The starting design was a 118-residue nanobody against the outer-membrane lipoprotein LolB from Plesiomonas. All structures and binding effects described here were computed, and none was measured.

Target sequence: MPKSIYLRLLPLTLVWLLSACVSTPTEPVGPAVSWSAHVQQLNDLSRFQARGTFAYLTPQRRQSARFFLQQKDAEHYQLLLLNPLGGTVLEISAAPGNITLKDNDGKTYQGVNADELVYRLTGMQIPVTNLRHWILGLPGDNDTYTLAGQRLATLQHVTPDGTWMMRYNSYDVNSNPVLPAAMELTQGDQRIKLKIDDWIL

Starting design: QVQLVESGGGLVQPGGSLRLSCAASGFTFGDYLMTWVRQAPGKGPEWIAVILPDGDTYRTDSTKGRFTISRDNAKNTLYLQMTSLKPEDTALYYCAKEEFLRDPFDYRGPGTQVTVSS

A model of the two together, with the target as the first chain:
């Protein structure tokens, strides 16, 4: 977001802008509940499945895959990355204190941090930990954001290494609670495009 | 069994236009991210543009918007429309099939030469 410096220095301006932007969502969303009620519903979601596609785009790397995420709770999940023919090309399994990554050669690798393990083995800087709640349209404690139709429109997450910016381009109006369907996440010259085809709650 | 064959290169004067084509076979063309890459003499490869399976495109800033990627899935053909060509665009241009966790240049054609010279 090119206005991020001004937004950080002038928090009162951000509050006033939020009031102005509530009236025009980019795509129809499901039944409107208050933002606070929606956040409570999202926080209560510990078990879900999502299927879709992603693209990871930088000047050095351009990759896409289908994915299947199955989350049992915040500490137990499995993420499969699939080629277009349905074959698994990467599998991430997470339990407390134990992240296992299995590559397409069948080799396994273990660690305690999913983001670091993914980066070390693939060279892709993917914020897997944050994405698990960002794909629900749920901001973290330190995230700033804008709303449209009582749902996230944009989200900003500042780290020492730079700022992640999420744009929520559409929502799945058939899910309850209403969940994101298309999103773009950027940091510097990195872009991660996500499309969720199917939510199973 | 993947085959990619580029065509449409040649000698062109500065300011001219060319349309490059890449004929693809051996895979389900529309399911894959496809890329144009160029390599000038003595330089490393430089990606130019990418097109996703859903049709979205992204391109490098270095060409200043002069090059446009497109595809025709019915013809299994990838295109690069080049306009306002400059001498610094002189390079071997090739297409690449993107596969997850693979070097994109592992699945590329032999390339087509573009030479921009008066």

Residues are numbered sequentially along each chain, without an antibody numbering scheme. The binder sat mainly against the target's strands. Its CDR3 placed Phe100 among target Phe54, Ala65, Leu81, Val89 and Met124, and paired Glu98 with target Arg62. In CDR2, Asp54 and Asp56 faced the target's Lys193 and Lys195, while CDR1 rested on target Pro84. Each variant was made from the best design so far, called the parent sequence.

## Variant 1: R102S

The R102S variant was predicted to associate with LolB about as readily as the parent sequence, which was retained. Arginine and serine at this CDR3 position both only grazed target Gln63.

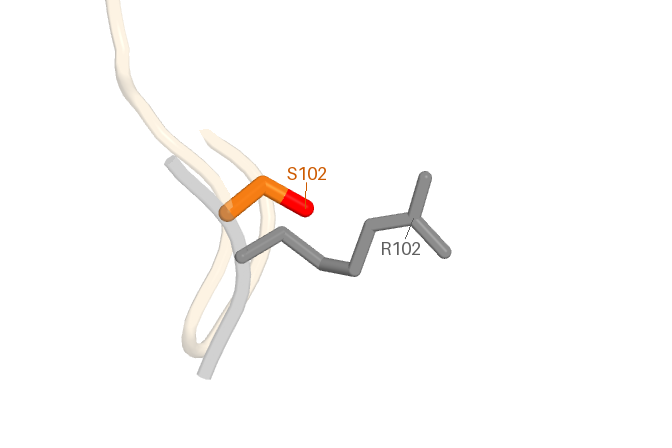
R102S, with the old side chain in gray and the new in orange; target residues, blue in other close-ups, are too distant to appear. Dashes in these pictures mark polar contacts in a single prediction; only those that persist from model to model count as bonds in the text.

## Variant 2: D31L+Y58E

In predicted binding, D31L+Y58E was an improvement and became the parent sequence. Binder Leu31 lay against target Pro84, as aspartate had. In CDR2, Glu58 kept tyrosine's contact with target Leu57 and formed salt bridges to Arg191 and Lys193, although it approached the target's like-charged Glu184. Binder Asp54 lost its bridge to Lys193 but leaned on Lys195. Either charge pairing or a more hydrophobic partner for proline could explain the gain.

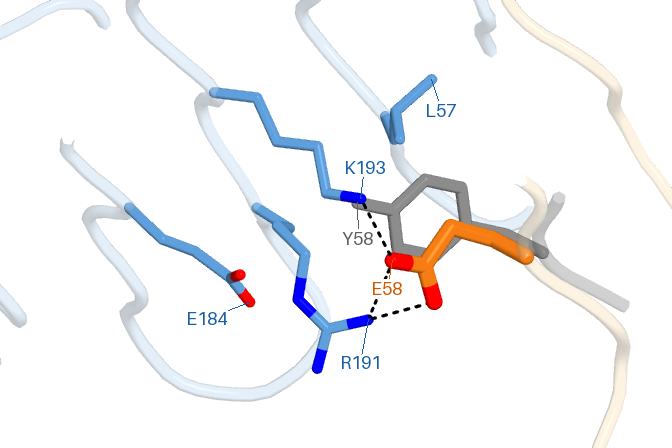
Y58E with target Leu57, Glu184, Arg191 and Lys193.

## Variant 3: E98K

Introducing E98K brought a steep decline in predicted binding, and it was discarded. The variant could not be placed reliably on the target. Binder Glu98 had formed a salt bridge with target Arg62, so lysine probably replaced attraction with repulsion.

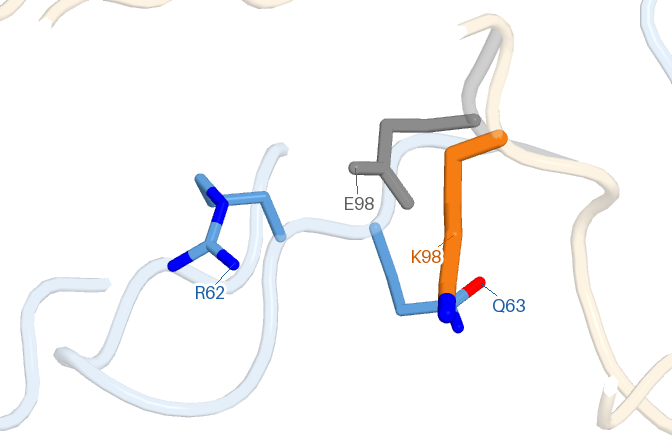
E98K with target Arg62 and Gln63.

## Variant 4: R102G+F105Y

The R102G+F105Y variant was predicted to associate more readily than the parent sequence, and both CDR3 mutations were carried forward. Where arginine had brushed target Gln63, Gly102 made a backbone hydrogen bond to target Arg61. Binder Phe105 had lacked a steady contact, whereas tyrosine, with its added hydroxyl, hydrogen-bonded to target Arg62. Binder Pro104 also settled against Arg61. Glycine's flexibility may have helped the loop fit, but the mutations' contributions were not separated here.

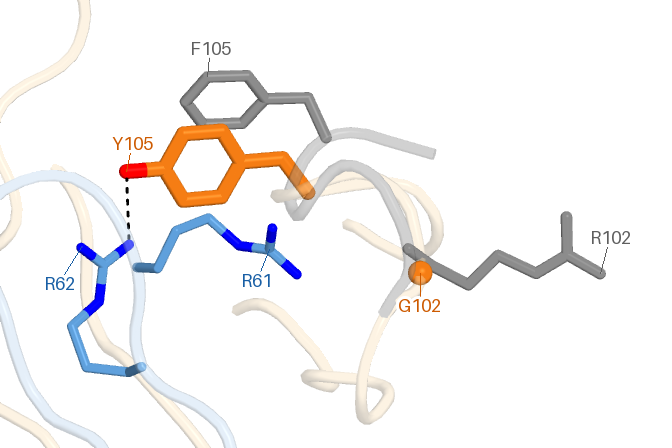
R102G+F105Y with target Arg61 and Arg62.

## Variant 5: L31D+Y105F

For modelled binding, L31D+Y105F was a step backward and was dropped. Binder Asp31 still met target Pro84, and Phe105 touched target Arg62 without hydrogen bonding. Binder Gly102 and Pro104 lost their hold on target Arg61, suggesting that glycine alone did not secure the loop.

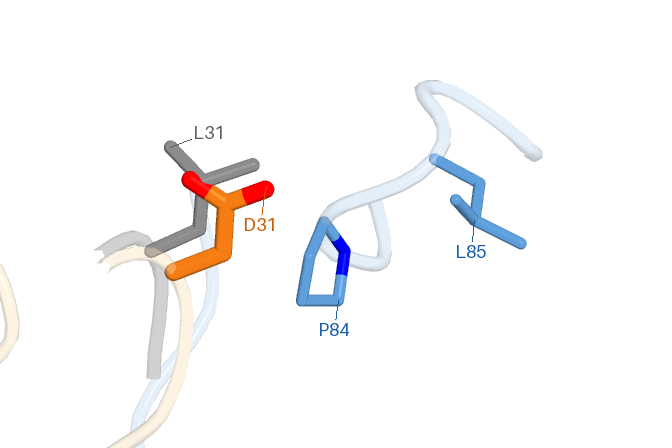
L31D with target Pro84 and Leu85.

## Variant 6: F100Y+L101G

Introducing F100Y+L101G weakened predicted binding, so the parent sequence stayed. Binder Tyr100 hydrogen-bonded to the backbone of target Ser64 but gave up phenylalanine's contacts with Phe54, Leu81, Val89 and Met124. Binder Gly101 lost leucine's contacts with target Val89 and Thr122 and its backbone bond to Gln63. New polar contacts along CDR3 apparently did not repay the lost hydrophobic burial.

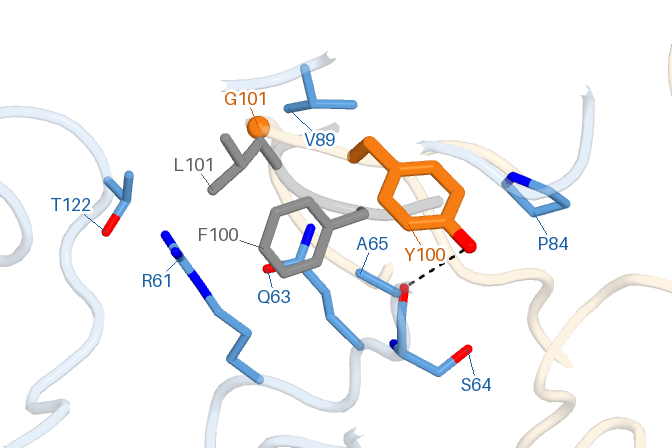
F100Y+L101G with target Arg61, Gln63, Ser64, Ala65, Pro84, Val89 and Thr122.

## Variant 7: P53S

The P53S variant was computed to associate more readily and became the parent sequence. This CDR2 proline had only skimmed target Ser64, and serine made no lasting contact, so the contacts did not explain the gain.

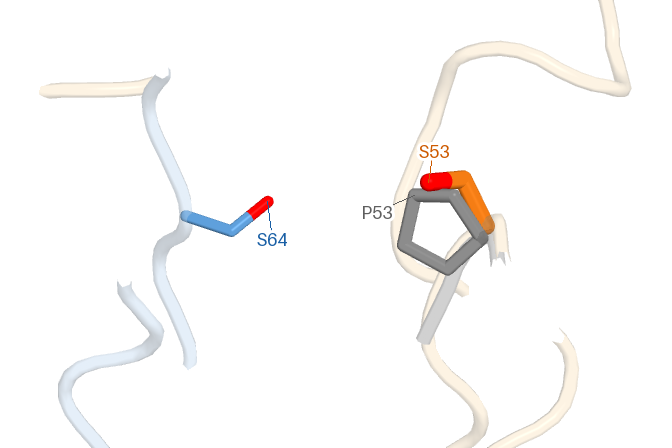
P53S with target Ser64.

## Variant 8: V50Y+P104V

In predicted binding, V50Y+P104V was a large step backward and was rejected. No dependable bound arrangement emerged. Binder Val50 had fitted against target Leu57 and Arg62, and binder Pro104 against Arg61. Tyrosine may have crowded the interface, or removing proline may have loosened CDR3.

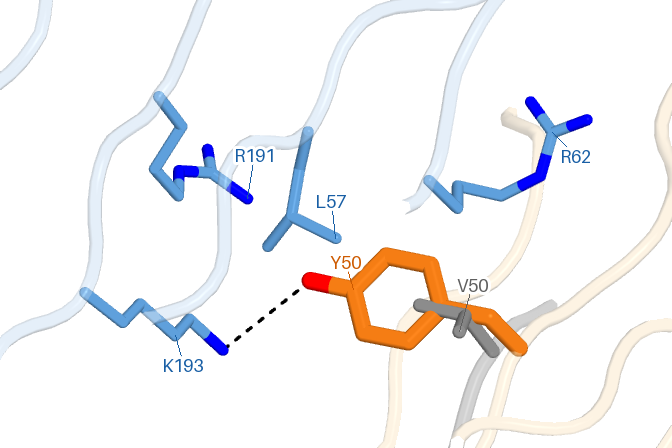
V50Y with target Leu57, Arg62, Arg191 and Lys193.

## Variant 9: D54R+E99Q

With D54R+E99Q came a sharp drop in predicted binding, and neither mutation was kept. The variant's position on the target was uncertain. Binder Asp54 had paired with target Lys195, while binder Glu99 had lightly touched Arg61 and Gln63. Removing negative charge and adding arginine near this basic surface was a plausible cause, though neither mutation was tested alone.

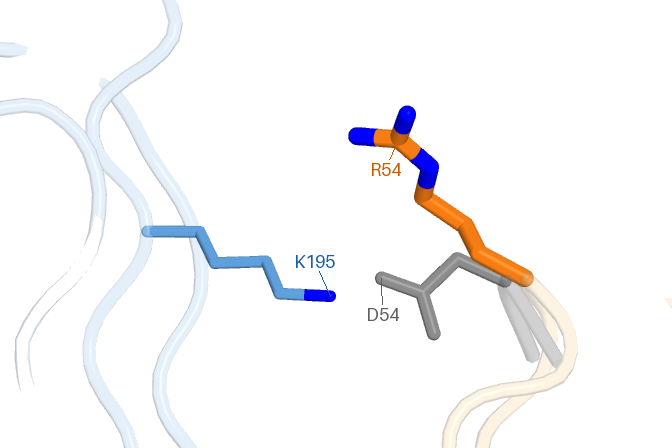
D54R laid onto the parent sequence's pose, with target Lys195.

## Variant 10: T35F

The T35F variant was predicted to associate less readily and was set aside. In CDR1, phenylalanine pressed against target Arg62, which threonine had hardly reached. Binder Glu98 lost its salt bridge to that arginine and bonded to target Ser64 instead. A backbone hydrogen bond from binder Thr57 to target Lys193, present in the parent sequence, also disappeared. The ring seemed to displace a more useful interaction.

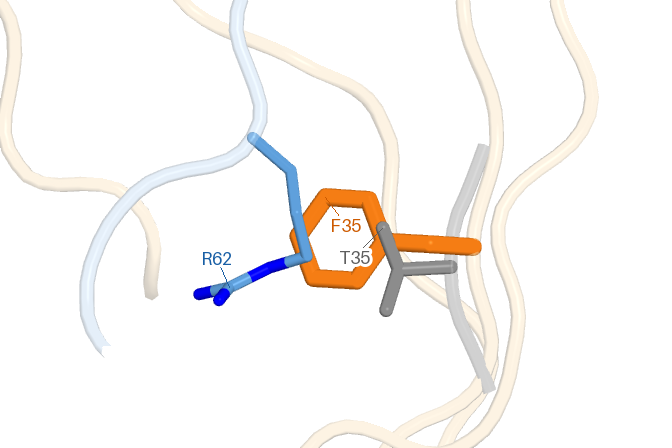
T35F with target Arg62.

## Variant 11: L31V+G102V

For computed binding, L31V+G102V was a setback and was not kept. Binder Val31 preserved the contact with target Pro84, but Val102 lost glycine's backbone bond to target Arg61, and binder Thr57 again lost its bond. Branched valine may have disfavored a loop shape open to glycine, although position 31 could also have contributed.

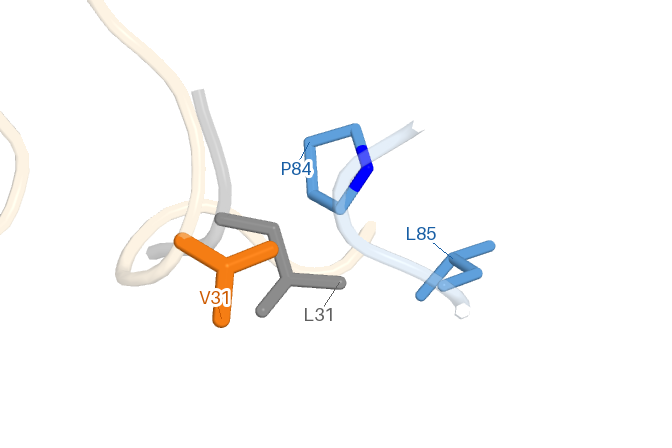
L31V with target Pro84 and Leu85.

## Variant 12: T35V+G102R

Introducing T35V+G102R greatly reduced predicted binding, leaving the parent sequence in place. Binder Val35 made fuller contact with target Arg62, but Arg102 traded the bond to target Arg61 for a glancing touch on Gln63. Binder Leu33 also came away from target Arg62 and Gln63, suggesting that both CDR1 and CDR3 sat less well.

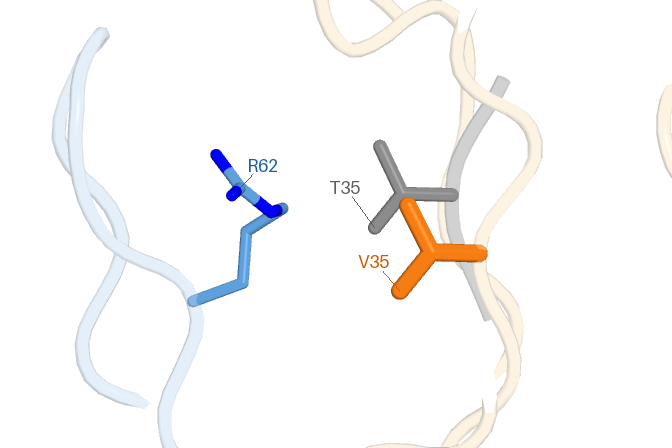
T35V with target Arg62.

## Variant 13: L52W+Y105W

The L52W+Y105W variant was predicted to associate far less readily and was discarded. It yielded no trustworthy complex. Binder Leu52 had rested on target Ala55, and binder Tyr105 had hydrogen-bonded to Arg62. Tryptophan may have been too bulky at either site, and it lacks tyrosine's hydroxyl.

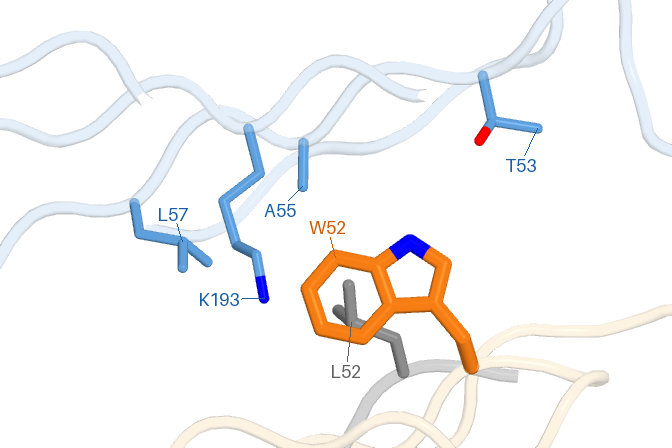
L52W with target Thr53, Ala55, Leu57 and Lys193.

## Variant 14: E58Y+G102R

In modelled binding, E58Y+G102R was a major step backward, and both reversions were dropped. Binder Tyr58 still lay against target Leu57, Arg191 and Lys193 but could not form glutamate's salt bridges. Binder Arg102 lost the backbone bond to target Arg61 and found no steady partner. Both mutations also made the binder more positive, which probably suited this basic site poorly.

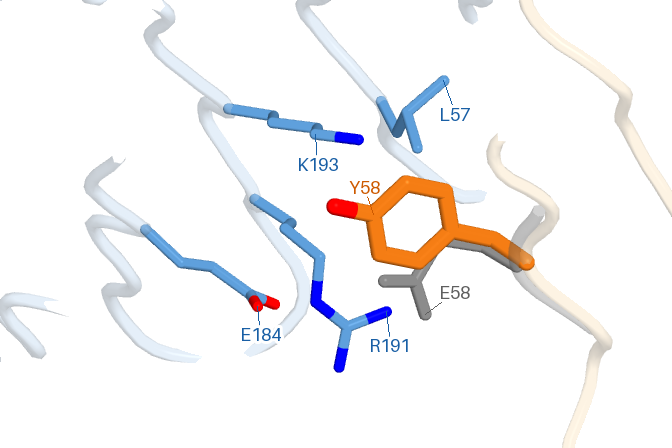
E58Y with target Leu57, Glu184, Arg191 and Lys193.

## Variant 15: V50D

Introducing V50D lowered predicted binding, and the parent sequence was retained. In CDR2, Asp50 gained a salt bridge to target Arg62 but lost valine's contact with target Leu57. Binder Glu58 and Glu98 no longer nestled against target Arg191 and Arg62, respectively, and binder Thr57 lost its backbone bond. Burying a charge in place of valine may have cost more than the bridge returned.

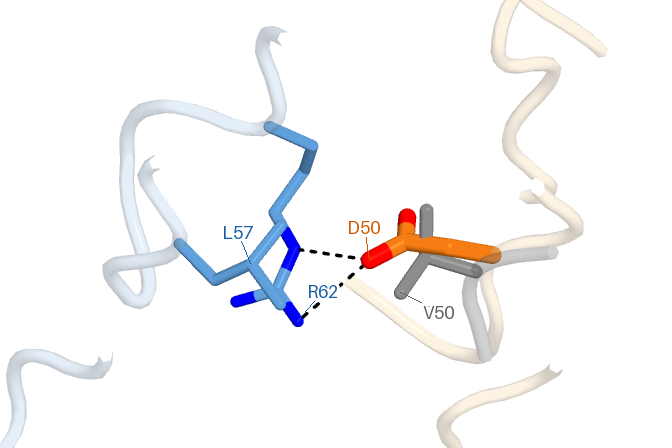
V50D with target Leu57 and Arg62.

## Final design

The best design carried D31L+P53S+Y58E+R102G+F105Y. It was predicted to bind far better than the starting design, with a confidently modelled interface.

Final sequence: QVQLVESGGGLVQPGGSLRLSCAASGFTFGLYLMTWVRQAPGKGPEWIAVILSDGDTERTDSTKGRFTISRDNAKNTLYLQMTSLKPEDTALYYCAKEEFLGDPYDYRGPGTQVTVSS

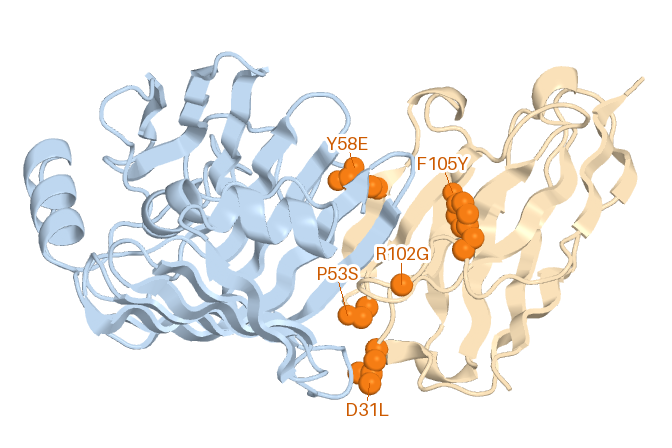
The final complex, with the target in pale blue, the binder in pale orange and side chains that differ from the start as orange spheres.

The predictions favored a binder with acidic side chains facing the target's basic ones: Asp54, Asp56 and Glu58 toward the patch of Arg191, Lys193 and Lys195, and Glu98 toward Arg62. They favored hydrophobic binder residues elsewhere, with Phe100 and Leu101 around target Val89, Val50 and Leu52 beside target Leu57 and Ala55, and Leu31 on target Pro84. In CDR3, flexible Gly102 and hydroxyl-bearing Tyr105 supplied hydrogen bonds to target Arg61 and Arg62. Serine was preferred to proline at binder position 53 despite having no steady contact.

Many of these preferences rested on paired mutations. With that caveat, the predictions argued against positive charge at binder positions 54 and 98, larger aromatic side chains at 35, 50, 52 and 105, replacing Gly102, and trading hydrophobic contacts at 50, 100 or 101 for polar ones.